How does a binder grip a surface where acids, arginines and nonpolar side chains lie side by side? Covering a charged group strips away its water, a cost usually repaid only by a well-placed polar partner. This is the problem posed by a site spanning helices and strands of a response regulator transcription factor from Alistipes.

The target sequence is: MTTNDCIILYVEDDEDIAELNIRWFDEQGYEMVYARTGAEAIGAFGKVAPDIVLLDIMLPDTTGFEVCKRMQEIDEDVPVIFLTSLSDSRNAIKGLQSGAYDYIRKDTDLPEIEMRLKAILARTGYNNVVRITDACYVDSRKMTIVVQDKAYKVGGRHIQLLKLLLQRKNHICERDFLTTKIWGDNLINADIYLNQSICTLRRILSADKRLKLKTFRNTGVILEIDR

The binder is a nanobody, which starts as: EVKLVESGGGLVQPGGSLRLSCAASGFTFSDYSMAWYRQTPGKQRDLVADILLQGTINYGDSVKGRFTISRDNTKNTVYLQMNSLKPEDTAVYYCTARDMRGLTRRGREESWGQGTQVTVSS

In silico complex, binder last:
Amino acid sequence: MTTNDCIILYVEDDEDIAELNIRWFDEQGYEMVYARTGAEAIGAFGKVAPDIVLLDIMLPDTTGFEVCKRMQEIDEDVPVIFLTSLSDSRNAIKGLQSGAYDYIRKDTDLPEIEMRLKAILARTGYNNVVRITDACYVDSRKMTIVVQDKAYKVGGRHIQLLKLLLQRKNHICERDFLTTKIWGDNLINADIYLNQSICTLRRILSADKRLKLKTFRNTGVILEIDR
Amino acid sequence: EVKLVESGGGLVQPGGSLRLSCAASGFTFSDYSMAWYRQTPGKQRDLVADILLQGTINYGDSVKGRFTISRDNTKNTVYLQMNSLKPEDTAVYYCTARDMRGLTRRGREESWGQGTQVTVSS
């Protein structure tokens, strides 16, 4: 039954290989989210909040190593497994050095891949529901923030921003830290996107009076939670 | 609206041949994987053959070497040539179409035709 709640982001550019593998994992009860390129994978990651990522190294627009790096900047805790046809040991070492949890050849039997995936999920304790107050919580799987029994659909970047603020609740989070963790070092308009995301979260959280999302110009953002 | 219409079924003697056709409309045919399934009374539907977007073809073990799947994208039609038919091939045969561009399982659900009866009997 745990498989019925598990979301796998599967990144594979060969559509025929992907269809066969997706069919197999769908039959096991997983929710497969399919991306064909690195750009699609990064976009889907923000929308879906997967429990684990199965990631091809050779993609048409970028490498899986770059995709993994980008995903970990958004959510450093999400497990990433590389699936590859490459067999030399230098690529396996490079994959592990990029922060991946495992590096598995594509010709590995699907049941073995599933067993490795299950072992990683059991080991990491990855949690999709984070409570803020007794009336407010985040559900990463449903892509919602629930406040006073009302659910608000949000994007993955809203969820990541809120989780980062919660990690340092009642303490200031610097703007550069937030923009770097969510959008990376090279996104030109990250300050604008951060401001937009803060505006959205402030509006959603305002129904719980114990929560205050304050901004300090040129300094940072704080999520205050009243005792 | 995805619409799939099977034809070409009927009664045939063991060792005979039939050719099934599935006319497709309501979608961009070349974007879909196409398949044939069959169902005998009281059993689940079994994959007979599929032809995927990039041309990969798979057959069920019991039909390998006897059946051939093909598609004609200019006619929006998928075919199943069935040779050396056996009584065990008696079933309702269904054409399916699957859009692999769907982000999730729900967006990739198969569309099904109404089916055509194939009966192999002496």

Residues are numbered sequentially along each chain, not by an antibody scheme. All structures and binding effects here are computed, and none has been checked by experiment. Every mutation is in the nanobody, whose binding loops are CDR1, CDR2 and CDR3, and each mutant is compared with the reference, the best design up to that point.

What does L53F, which puts an aromatic ring in CDR2, do to binding? The mutant is predicted to bind far worse, so the starting design remains the reference. L53 rests against target E15 and hydrogen-bonds through its backbone to target D16. With phenylalanine, no reliable binding arrangement emerges, perhaps because the rigid ring cannot fit without displacing that backbone.

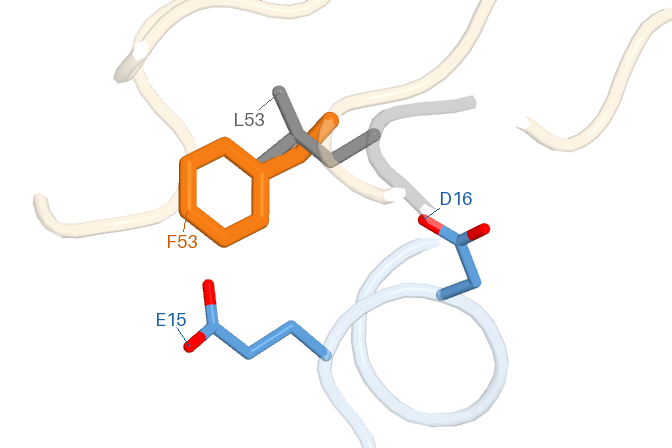
L53F is shown with the old side chain in gray, the new one in orange, and target E15 and D16 in blue. The close-ups each come from a single predicted structure, whose polar contacts are dashed; a bond that most other predictions lack is treated as absent in the text.

How does M100P in CDR3 fare? It is predicted to bind better and becomes the reference. Methionine lies against E19 and I22 on a target helix. Proline keeps only the E19 contact, but neighboring binder R101 now meets target E15 and forms a salt bridge with it. Proline restricts the backbone, which may hold the loop in a shape that presents the arginine to that acid.

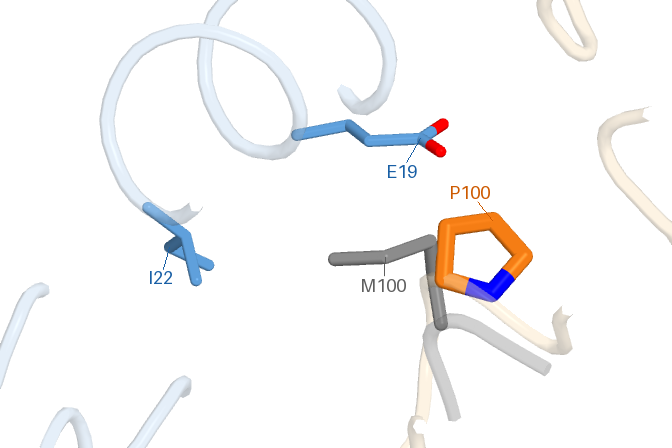
M100P appears beside target E19 and I22.

What about a proline in CDR2, with Q54P? Predicted binding is far worse, and glutamine stays. In the reference, Q54 hydrogen-bonds to target E15, lies against target D16 and makes a backbone hydrogen bond to it. The mutant cannot be placed on the target with confidence. Proline lacks both a polar side chain and a backbone NH, so it probably disrupts the loop's hold on these acids.

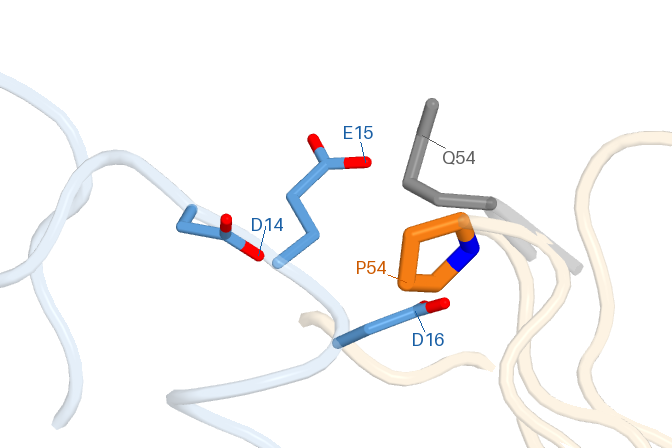
Q54P is overlaid on the reference pose near target D14, E15 and D16.

What follows from R101H in CDR3? This mutant is predicted to bind worse and is set aside. Arginine touches target E15 and R36, forming a salt bridge with the first despite sharing the charge of the second. Histidine offers just a hydrogen bond to E15. Elsewhere, binder Q54 loses its bond to E15, and binder L103 loses its hold on target V33 and Y34. New contacts from binder R98 to target R23 and from binder R105 to the target G29 backbone apparently do not compensate.

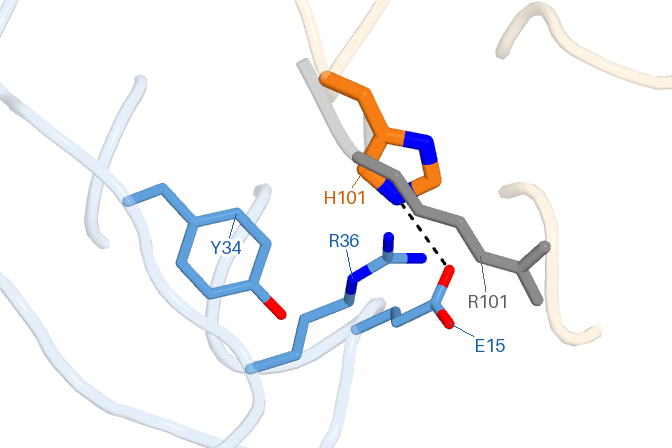
R101H is drawn with target E15, Y34 and R36.

How does removing a CDR2 side chain, with L53G, affect the design? It is predicted to bind far worse, with no dependable docking, and leucine is retained. In the current reference, L53 contributes only a backbone hydrogen bond to target D16, which glycine could also make, so the contacts alone do not explain the loss. Since phenylalanine also fares badly, leucine may be the size that supports this loop's shape.

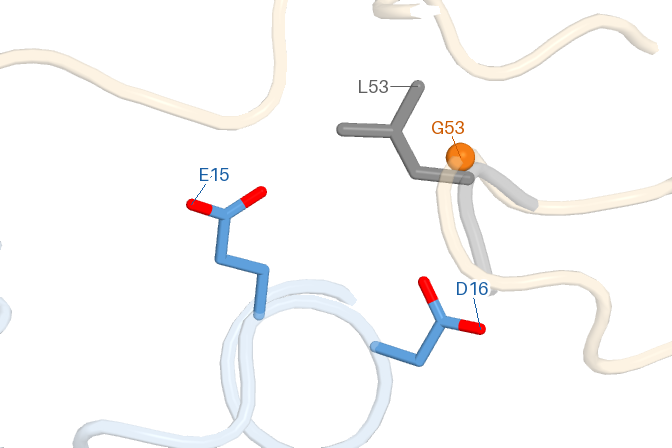
L53G is shown next to target E15 and D16.

What happens when R101H and G102L are combined in CDR3? Together they give a mutant predicted to bind far worse, and neither is kept. No convincing complex forms in the model. Histidine gives up the arginine that pairs with target E15, while leucine adds bulk where glycine only grazes target Y34. The drop exceeds that for R101H alone, suggesting that leucine adds a penalty, although it is not tested by itself.

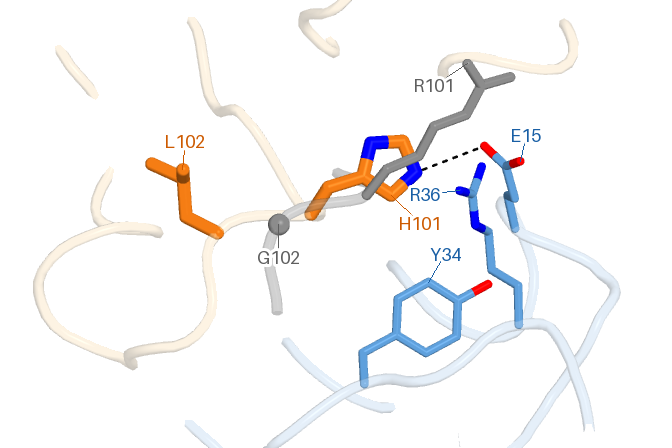
R101H and G102L appear with target E15, Y34 and R36.

What is the effect of L103M in CDR3? The mutant is predicted to bind better, so M103 joins P100 in the reference. Leucine contacts V33 on a target strand and makes a backbone-to-backbone hydrogen bond with target Y34. Methionine preserves both and also reaches target A44 on a helix. Its longer, flexible chain probably covers this nonpolar patch more fully.

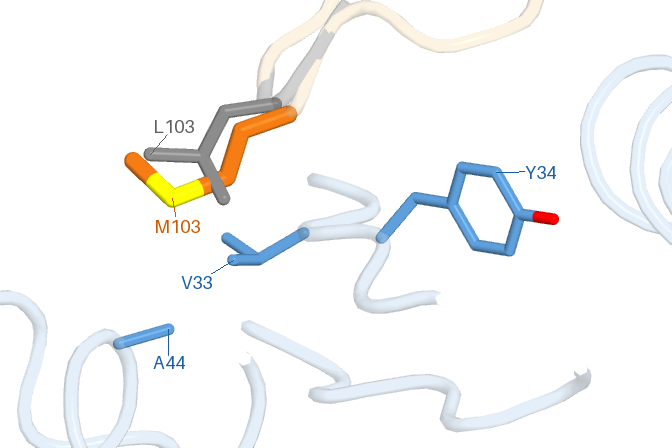
L103M is drawn among target V33, Y34 and A44.

How do S33K in CDR1 and R108D in CDR3 fare together? Binding is predicted to be far worse, leaving the reference unchanged. S33 hydrogen-bonds to target E19, while R108 forms a salt bridge with target D26 and a hydrogen bond to the target M32 backbone. The mutant has no trustworthy placement. Aspartate would be expected to repel D26, and lysine may be too long for serine's space, but their effects cannot be separated.

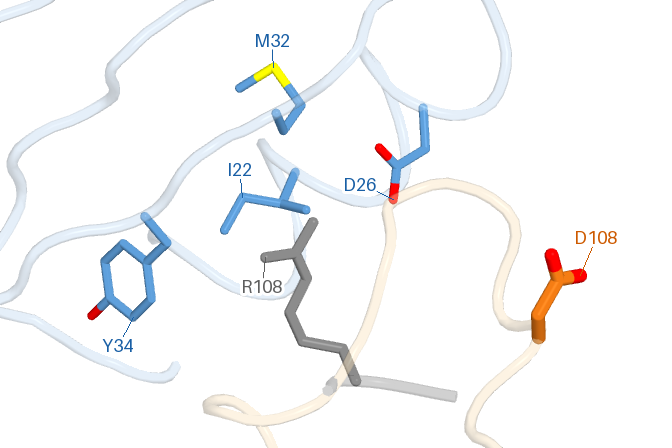
R108D is overlaid on the reference pose beside target I22, D26, M32 and Y34.

What does the CDR3 charge reversal E109R do? It is predicted to make binding far worse and is not carried forward. E109 has no persistent contact with the target, so direct contacts do not explain why the mutant lacks a credible bound structure. The glutamate might help organize its own arginine-rich loop.

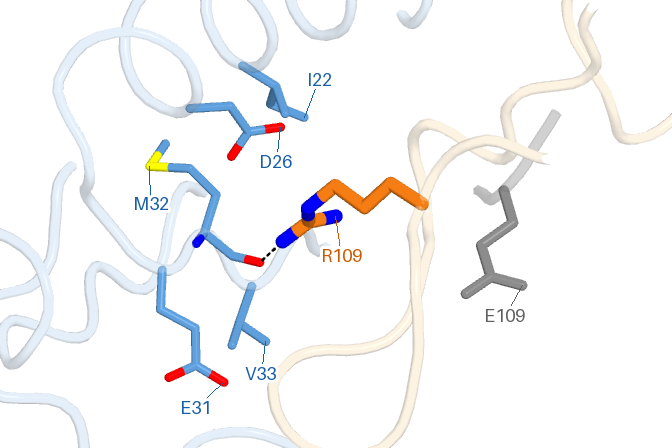
E109R is shown with target I22, D26, E31, M32 and V33.

How does the design respond to R101Y in CDR3? The tyrosine mutant is predicted to bind far worse, and arginine stays. Its position on the target is uncertain, whereas the reference sets R101 against target E15 and R36. Tyrosine would relieve any repulsion from R36 but cannot form the salt bridge to E15. Taken with histidine, this suggests that arginine's reach and charge are worth that repulsion.

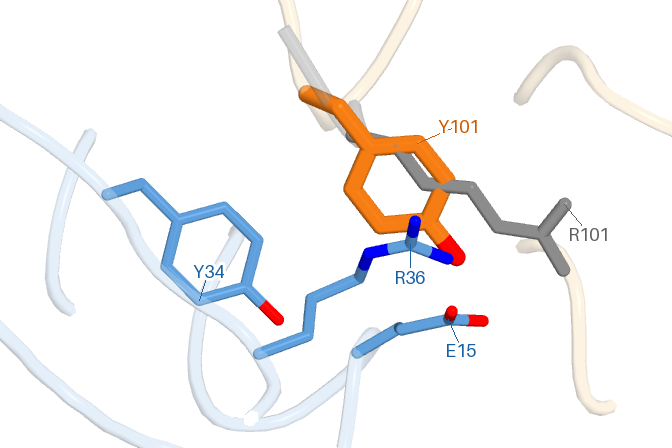
R101Y is overlaid on the reference pose near target E15, Y34 and R36.

What comes of pairing R98T with G107E in CDR3? This mutant is predicted to bind better, and both mutations enter the reference. Beforehand, R98 forms a salt bridge with target E19 but sits near the like charge of target R23. Threonine only brushes E19, and binder L52 also loses its contact with that acid. Position 107 makes no lasting target contact as either residue. Relief of repulsion from R23 may outweigh the lost bridge, or E107 may stabilize the loop; neither mutation can be credited alone.

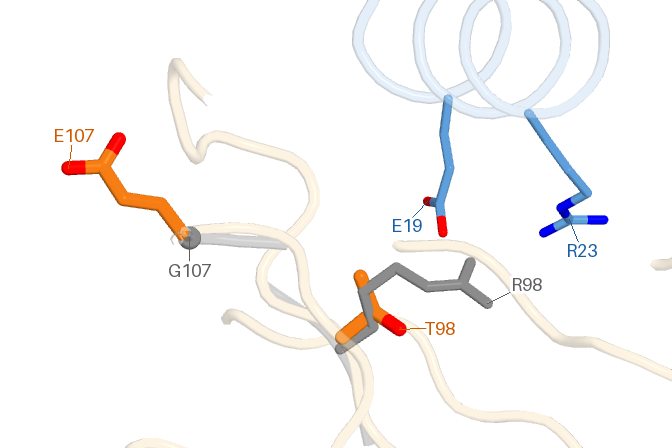
R98T and G107E appear with target E19 and R23.

What if S33H in CDR1 accompanies L52Y in CDR2? The prediction is far worse binding, so both are dropped. The reference uses serine to hydrogen-bond with target E19 and leucine to cover target D16 and L20. The mutant yields no well-defined complex. Larger rings may crowd this helix face, though either mutation could be responsible.

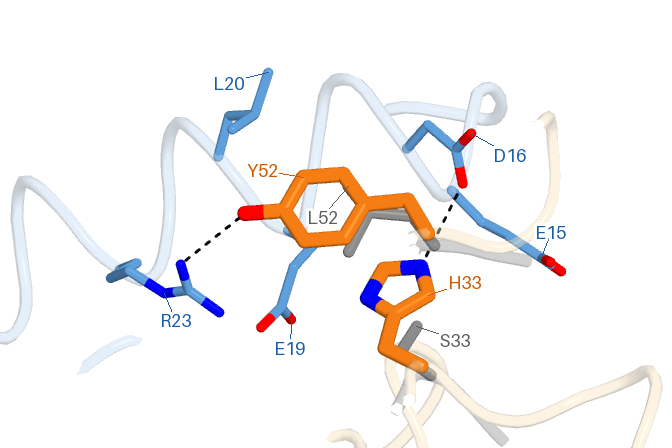
S33H and L52Y are drawn with target E15, D16, E19, L20 and R23.

How does L52N, a polar CDR2 substitution of similar size, compare? It is predicted to bind far worse, and the reference stands. Leucine's contacts with target D16 and L20 give way to an unresolved binding mode. An amide is a poor partner for the hydrocarbon of L20, so this position probably needs nonpolar character.

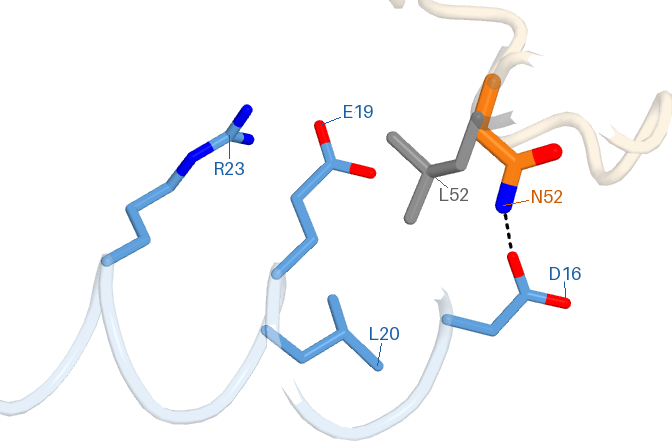
L52N is shown beside target D16, E19, L20 and R23.

What results from P100F together with R101H in CDR3? The pair is predicted to bind far worse and is not adopted. In the reference, P100 rests on target E19 and R101 pairs with target E15, but the mutant finds no secure orientation. It loses proline's backbone restraint along with arginine's reach. R101H alone costs less in an earlier reference, which suggests, without isolating it, a further penalty from phenylalanine.

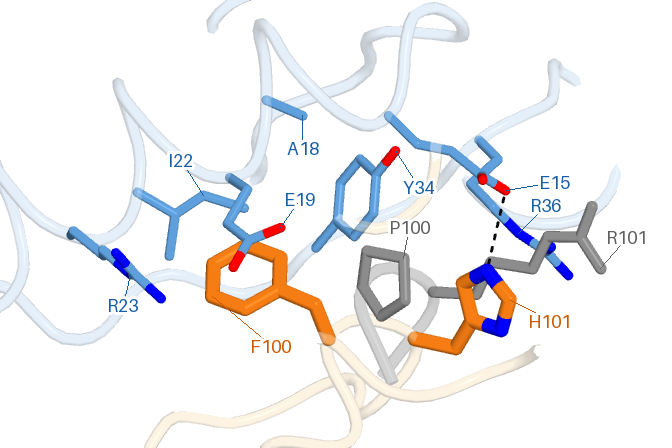
P100F and R101H appear with target residues including E15, E19, I22 and R36.

The best design overall carries R98T, M100P, L103M and G107E. It is predicted to bind far better than the starting nanobody, and its interface is modeled with confidence.

Its sequence is: EVKLVESGGGLVQPGGSLRLSCAASGFTFSDYSMAWYRQTPGKQRDLVADILLQGTINYGDSVKGRFTISRDNTKNTVYLQMNSLKPEDTAVYYCTATDPRGMTRREREESWGQGTQVTVSS

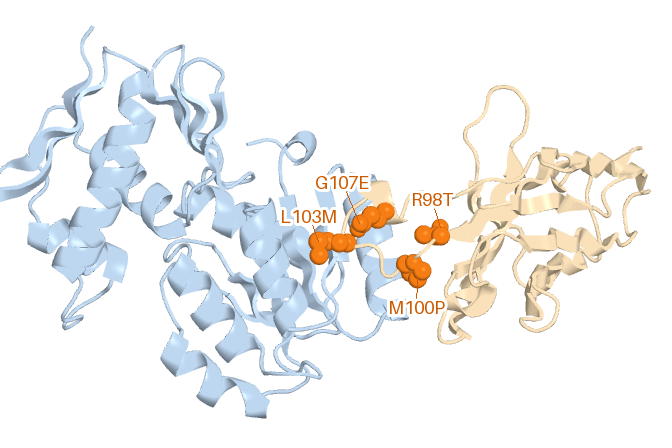
The whole final complex shows the target in pale blue and the binder in pale orange, with the side chains changed by R98T, M100P, L103M and G107E as orange spheres.

What, then, does this target want from a binder? Along the helix, the predictions favor a CDR2 whose backbone, from L53 through T56, hydrogen-bonds to target D16, with Q54 also reaching target E15. Nonpolar L52 covers target L20, small polar S33 bonds to target E19, and acidic D50 pairs with target R23.

In CDR3, they favor proline at 100, arginine at 101 for target E15, and methionine at 103 for target V33 and A44, with its backbone bonded to target Y34. Binder R105 and R108 both pair with target D26 and bond to the target backbone, though neither is tested alone. T98 and E107 are favored as a pair.

The predictions argue against phenylalanine or glycine at binder position 53, proline at 54, asparagine at 52, and histidine or tyrosine at 101. Larger residues at 33, 52 and 102, phenylalanine at 100 and an acid at 108 are suspect, but only on evidence from double mutants. They also favor keeping binder E109, a reminder that a residue can matter without a steady contact to the target.